The target was an RNA polymerase sigma factor from Flavobacteriales.

Target sequence: MIENQFLFEKLYHEYKTLVFNVALNYLQNVEDAEEITQDVFVKVYNSLENFNQKSSHKTWIYRITINQCLDYIKQKNSQKRFFIFGKKSQNEQEYLNTATFEHPGILMENQEDAAILFSFINTLTENQKTAFLLSKLDGLSNPEISEIMQLSISSVESLVFRAKVVLQDKLSEKFNNYRKKK

Starting minibinder: SKARQAAYARRLYGVKDMAELERVARQVRREMAEAEDAGTEEGKLMALFIEYRIKVIALIFDLKAN

Modelled complex:
């Protein structure tokens, strides 16, 4: 219908950057984030007529995007988990560089810190990772995250807090020891 | 393009604290907005990826601050 085509164009222009940024937070790879963005809006286009309005368009698009990213990660992890689980740090760094932040073989201190941060984020539970990324990188409020994840606000607060504590503990020892001993 | 993106990334990853991040980020944003490719898909994608890197570096400093 003409209304759905107009609405799709509005949603695409309003949310394409949001979708890309969410995908980039999960995947740390520009090409993968572009592919996910295309897939998300294909689903939005094909599902718009059947959208039942139980949630806002923004919430609906977030859920589609998160599900696409998590499914992609599950497929990737089943293929590579033996390598990641048993790999030396060099191979883990090469993987991350290929995924998102590849630059010449000379890494800046903050570039190494970013790779280390995401290696720890990727060890969080799916709910901890989702709540943490939506809160800290997408900048969403706890009520917004609660609607997206369909969890209570208190559960979201706990997930973000616990994720932050775990990451601070792991990174504080590594970053503090790295700086102090240098 | 690729050379500019790499140069922006090097400047951003080289910052020492939040104040320097903010200064360098403002400079990089201005340079991207003034570049010939600013309105192209390549330029828009570069801007999105650069903003992502700024957010990640800010998060690193926030987590380190305890």

All structures here were predicted, and every change in binding came from a model's scoring of the interface, not from measurement.

## V56M

The first mutant, V56M in the binder's third helix, scored below the starting design. Valine had rested against the target's A114 and F118. Methionine kept F118 and reached L137 but gave up A114, so perhaps a short, branched side chain suited this hydrophobic spot better than a long, flexible one. Valine stayed.

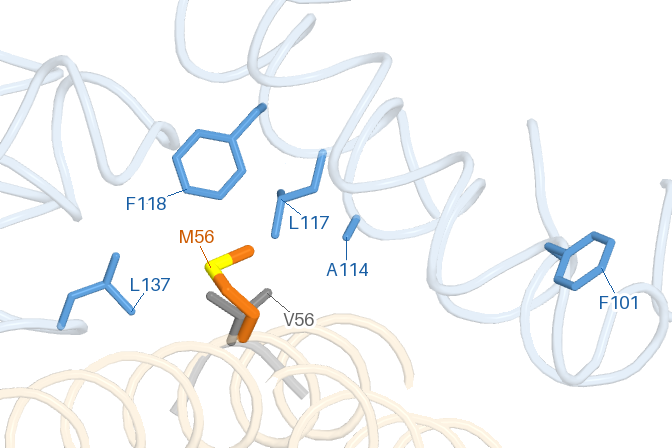
V56M, with the old side chain in gray, the new one in orange, and target residues including A114, F118 and L137 in blue. Dashes in these pictures mark polar contacts in a single prediction; the text follows the consensus of the predictions, so the two can differ.

## A9T

With A9T, in the binder's first helix, predicted affinity increased. Neither alanine nor threonine made a lasting contact with the target, so the contacts did not explain the gain. This mutant became the best design so far.

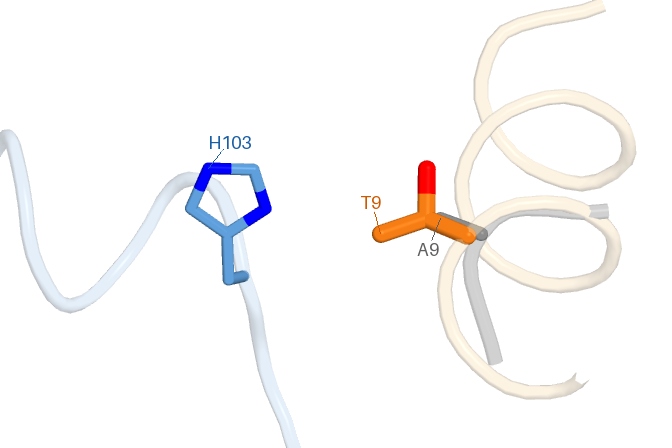
A9T, shown with target H103.

## I60E

I60E, back in the third helix, was predicted to impair binding severely. Isoleucine had lain against the target's D113 and A114, whereas glutamate only grazed those two and L117. Replacing a hydrophobic group with a negative charge beside an aspartate probably cost packing and added repulsion.

The binder also shifted. Its D62 gained a salt bridge to target K164, but its Y13 and V15 lost their backbone hydrogen bonds to target N110. The swap was dropped.

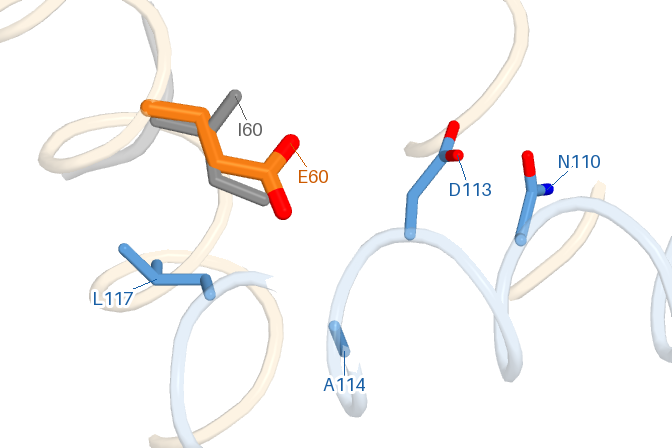
I60E among target N110, D113, A114 and L117.

## K64W

The K64W mutant scored far below the best design so far. Lysine had formed a salt bridge with target D113 and leaned on F175, though it sat near the like charge of R179. Tryptophan pressed against F175 and R179 with no salt bridge. The lost charge pair need not have been the main cost, since the bulky double ring may simply have fitted poorly. Lysine remained.

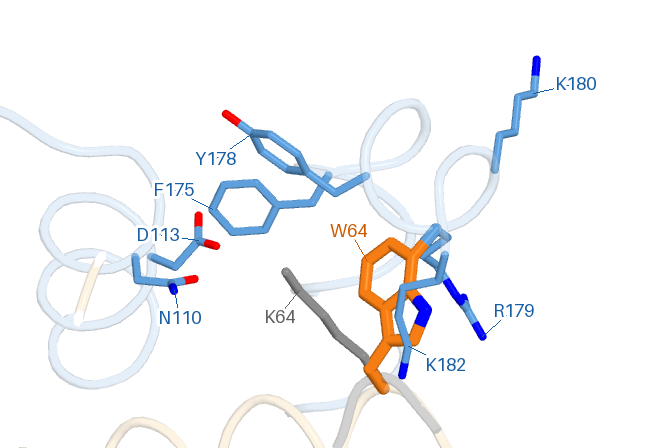
K64W with nearby target residues, including D113, F175 and R179.

## F49V

F49V, earlier in the third helix, was predicted to improve binding. Phenylalanine had touched the target's L24 and V30, and valine touched only V30. Less contact therefore came with a better score, possibly because the aromatic ring was more than this site could comfortably hold. The swap was carried forward with A9T.

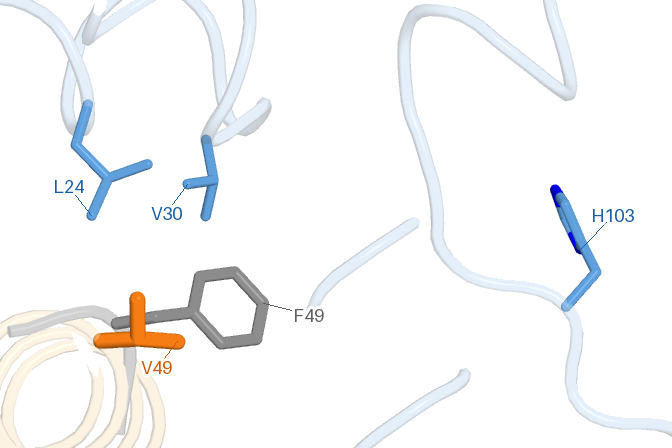
F49V beside target L24, V30 and H103.

## L59W

Predicted affinity decreased with L59W. Leucine had nestled among the target's L117, F132, K136 and L137, and tryptophan kept them all while adding I121. But the binder moved, gaining some contacts elsewhere while its L45 left target V30 and its L63 lost both packing and a backbone hydrogen bond with target Q168. Making room for the ring likely disturbed the rest of the helix, and leucine was retained.

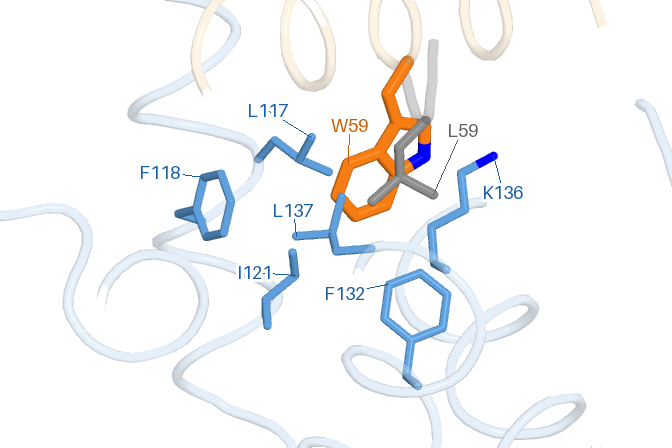
L59W amid target L117, F118, I121, F132, K136 and L137.

## K55F

The K55F swap was expected to hurt badly, and it was discarded. Lysine had only brushed target L137, yet with phenylalanine the model could not place the binder reliably. The site may favor a flexible, polar side chain, but so light a contact did not account for so large a loss.

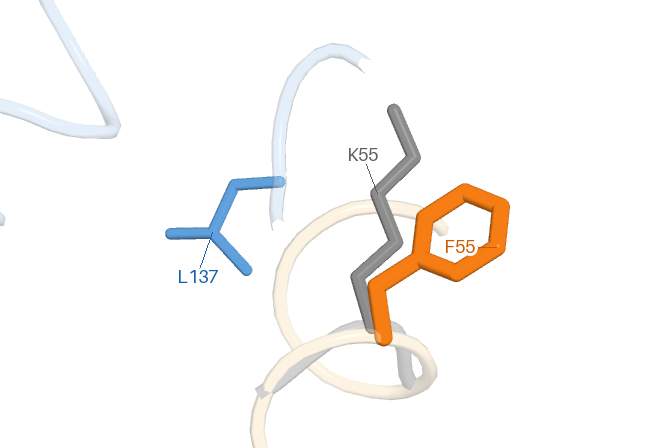
K55F next to target L137.

## Y52N

Y52N scored above the best design so far. Tyrosine had sat against the target's L24 and F118. Asparagine kept L24 and hydrogen-bonded to target N25 and Q28, suggesting that a small amide matched these polar neighbors better than a large ring did.

Elsewhere, binder K55 gained a hydrogen bond to the backbone of target L137, while binder V56 lost touch with target A114 and binder K64 lost a salt bridge to target E109. Y52N joined A9T and F49V.

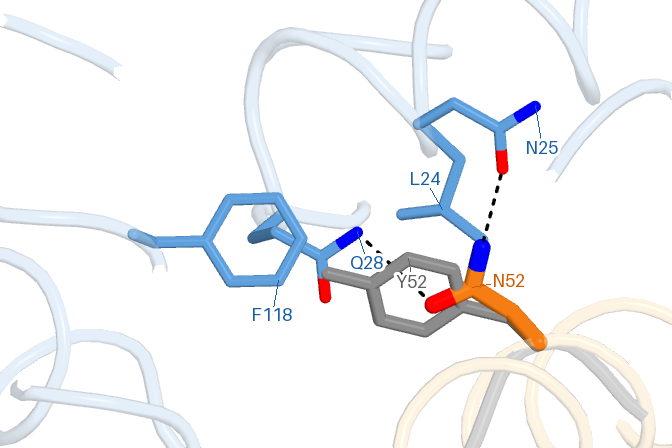
Y52N with target L24, N25, Q28 and F118.

## F61Y

F61Y left predicted affinity about where it was. Phenylalanine had skimmed target N110, and tyrosine, with its added hydroxyl, made a hydrogen bond to it. That bond may only have replaced ones to water. The swap was not kept.

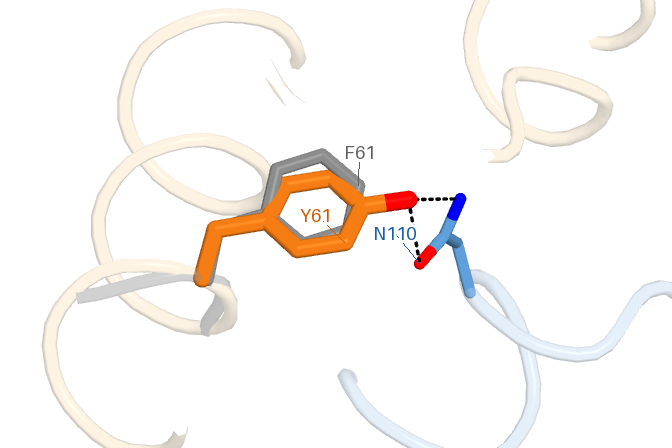
F61Y beside target N110.

## T40S

The T40S mutant scored about level with the best design so far. Neither residue at this binder loop position held a contact with the target, so losing a methyl group plausibly mattered little. Threonine stayed.

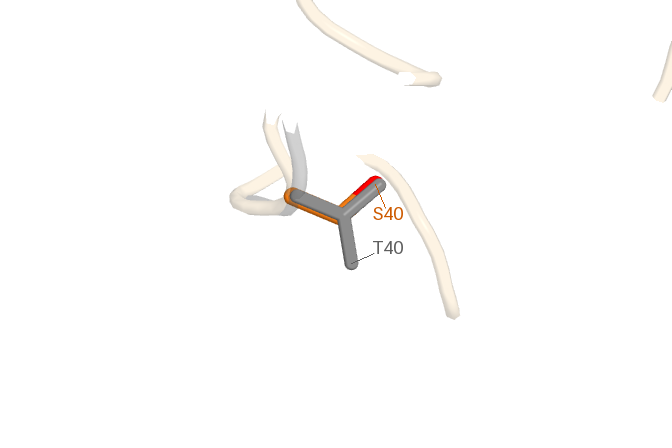
T40S, with no target residue close enough to draw.

## D62N

D62N, late in the third helix, was expected neither to help nor to hurt. Aspartate had made glancing contact with target K164 and Q168, and asparagine with Q168 alone, which suggested that the charge contributed little. Binder R10 picked up target L107 while binder Y13 let go of target M108. The swap was set aside.

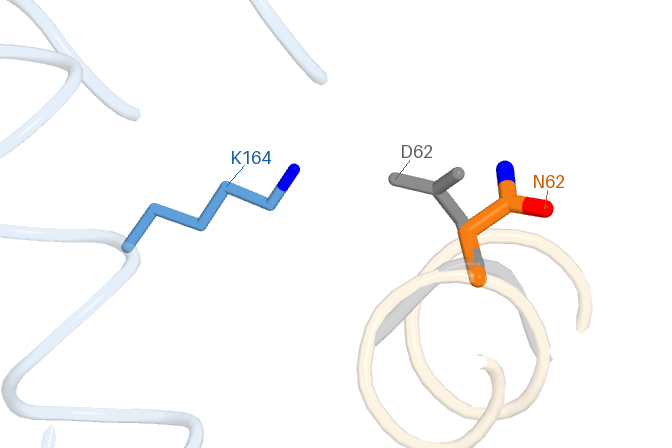
D62N near target K164.

## K64H

Predicted affinity held steady with K64H. Histidine preserved lysine's packing against target F175 but not its salt bridge to D113. That bridge thus seemed dispensable, making bulk the likelier trouble with tryptophan here. The design kept its lysine.

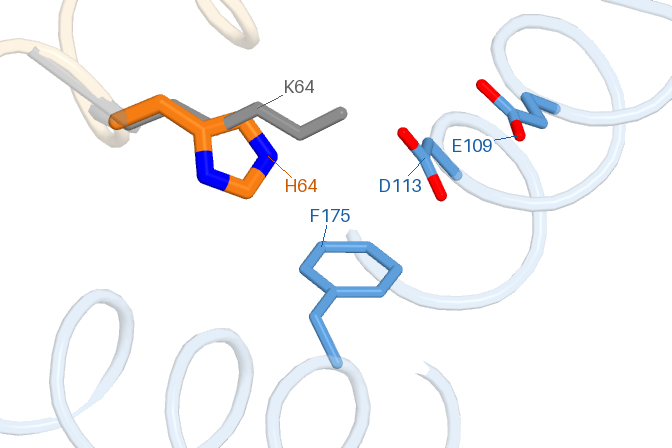
K64H with target E109, D113 and F175.

## D62Y

By the score, D62Y was neither superior nor inferior. Where aspartate had hardly met the target, tyrosine lay against its K136 and K164 and hydrogen-bonded to the latter. Contacts with flexible lysines may be worth little, because holding them still has a cost. Aspartate remained.

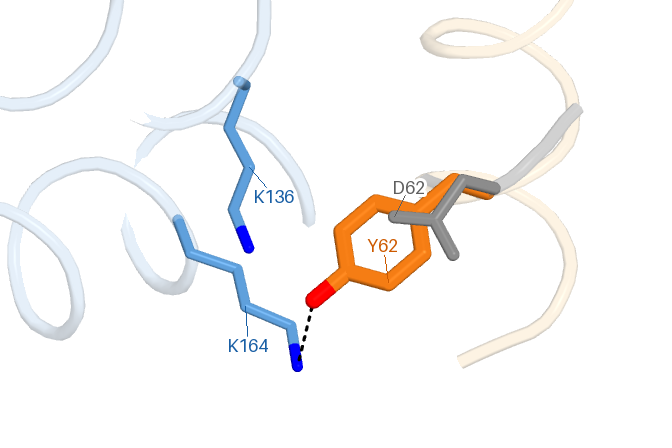
D62Y alongside target K136 and K164.

## L45V

L45V scored about the same as the best design so far and was not adopted. Leucine had fitted against target F20 and V30, while the shorter valine scarcely reached those two or E34. Binder K64 regained its salt bridge to target E109, so either that compensated or the lost packing mattered little.

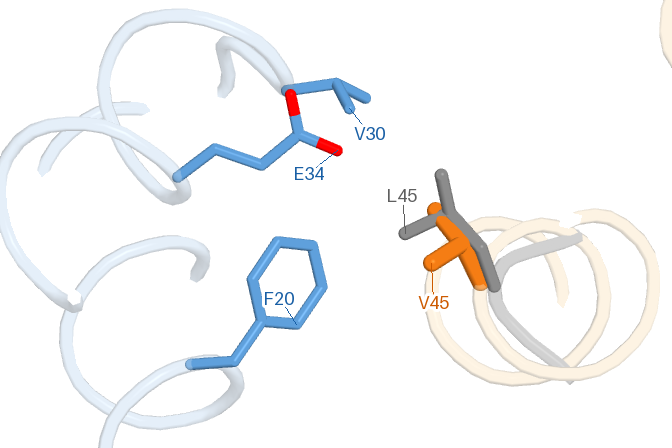
L45V near target F20, V30 and E34.

## N66S

N66S, at the binder's C-terminus, was predicted to leave binding essentially unchanged. Asparagine had lightly touched target K164 and Q168, and serine only Q168. Binder D62 formed a salt bridge with target K164, without evident benefit. Asparagine was retained.

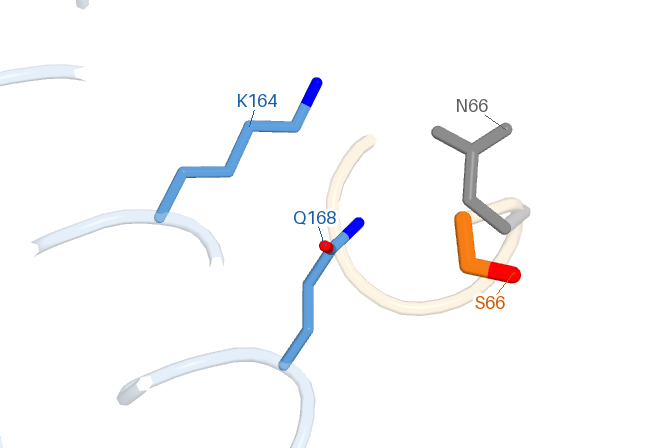
N66S with target K164 and Q168.

## V49L

With V49L, predicted affinity showed no real change. Leucine met target V30 just as valine had, so this site appeared to accept either aliphatic side chain more readily than the original aromatic ring. Valine stayed.

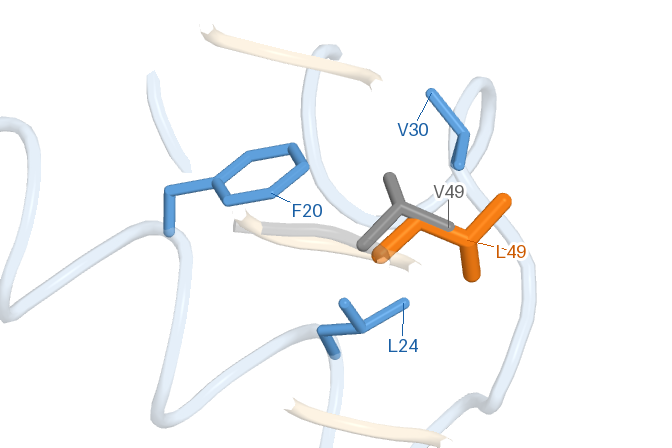
V49L beside target F20, L24 and V30.

## Y13F

Y13F, in the first helix, roughly tied with the best design so far. Removing the hydroxyl cost a hydrogen bond to target Y95, but the ring still rested on M108, N110 and Q111 and added A114, and the backbone hydrogen bond to N110 survived. The ring and backbone probably did most of the work. Tyrosine remained.

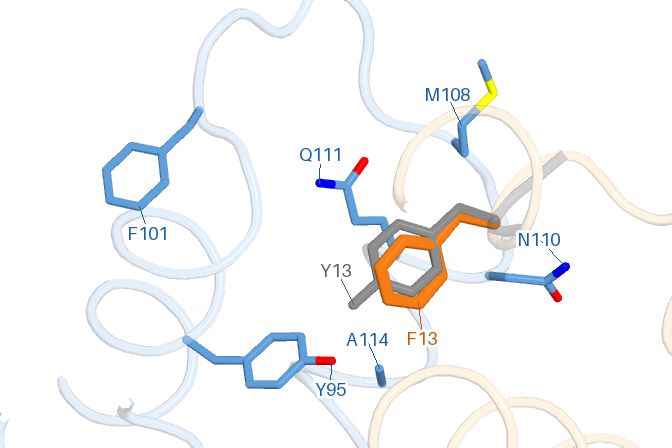
Y13F among target residues including Y95, M108, N110, Q111 and A114.

## R10L

R10L was expected to make little difference. Arginine had only grazed target M108, whereas leucine settled against a largely hydrophobic target patch of E92, Y95, L96, F101 and L107. Binder A6 also reached target N91 and E92, and binder A7 reached target Y95, while binder Y13 lost target M108. The contacts did not reveal why this broader footprint earned nothing, and the swap was left out.

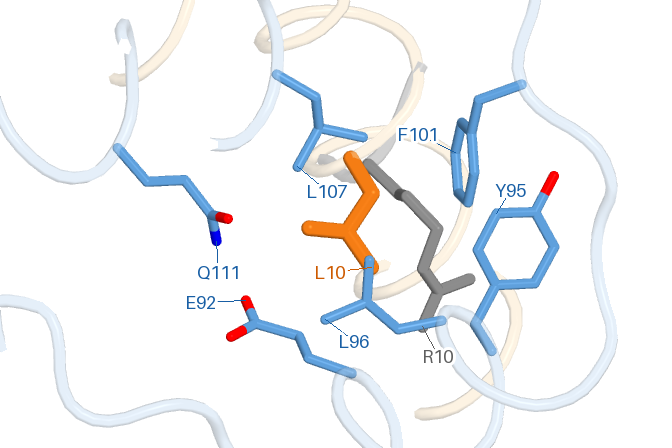
R10L, with the old binder laid onto the new pose, near target residues including E92, Y95, L96, F101 and L107.

## What the predictions favored

The best design overall carried A9T, F49V and Y52N, and it scored far above the start, with a confidently predicted interface.

Final sequence: SKARQAAYTRRLYGVKDMAELERVARQVRREMAEAEDAGTEEGKLMALVIENRIKVIALIFDLKAN

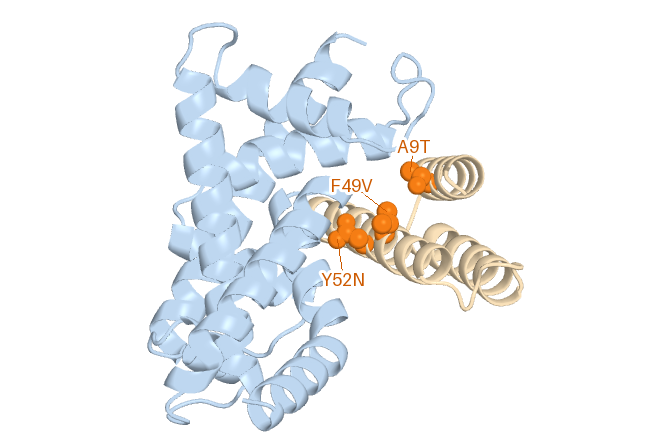
The whole final complex, with the target in pale blue, the binder in pale orange, and side chains that differ from the start as orange spheres.

The predictions favored a third helix that laid moderately sized hydrophobic side chains against the target's helices. At one end, binder L45, L48 and V49 covered target T17, F20 and V30, with leucine or valine serving at 45 and 49. Farther along, binder V56, L59, I60 and L63 covered the surface around target A114, L117, F118, F132, L137 and L171.

Among polar residues, the model preferred a small amide at binder position 52, facing target N25 and Q28, and lysine at 55, by the backbone of target L137. Lysine or histidine served at 64, against target F175, and binder E41 paired with target K16. An aromatic ring at binder position 13 and backbone hydrogen bonds from 13 and 15 held the region around target N110, while threonine at 9 was favored for no visible reason.

The choices to avoid, by these predictions, were phenylalanine at binder positions 49 and 55, tyrosine at 52, methionine at 56, tryptophan at 59 and 64, and glutamate at 60. Extra contacts from positions 10, 61 and 62 brought no predicted gain, so a good fit along the central helix seemed to matter more than a larger footprint.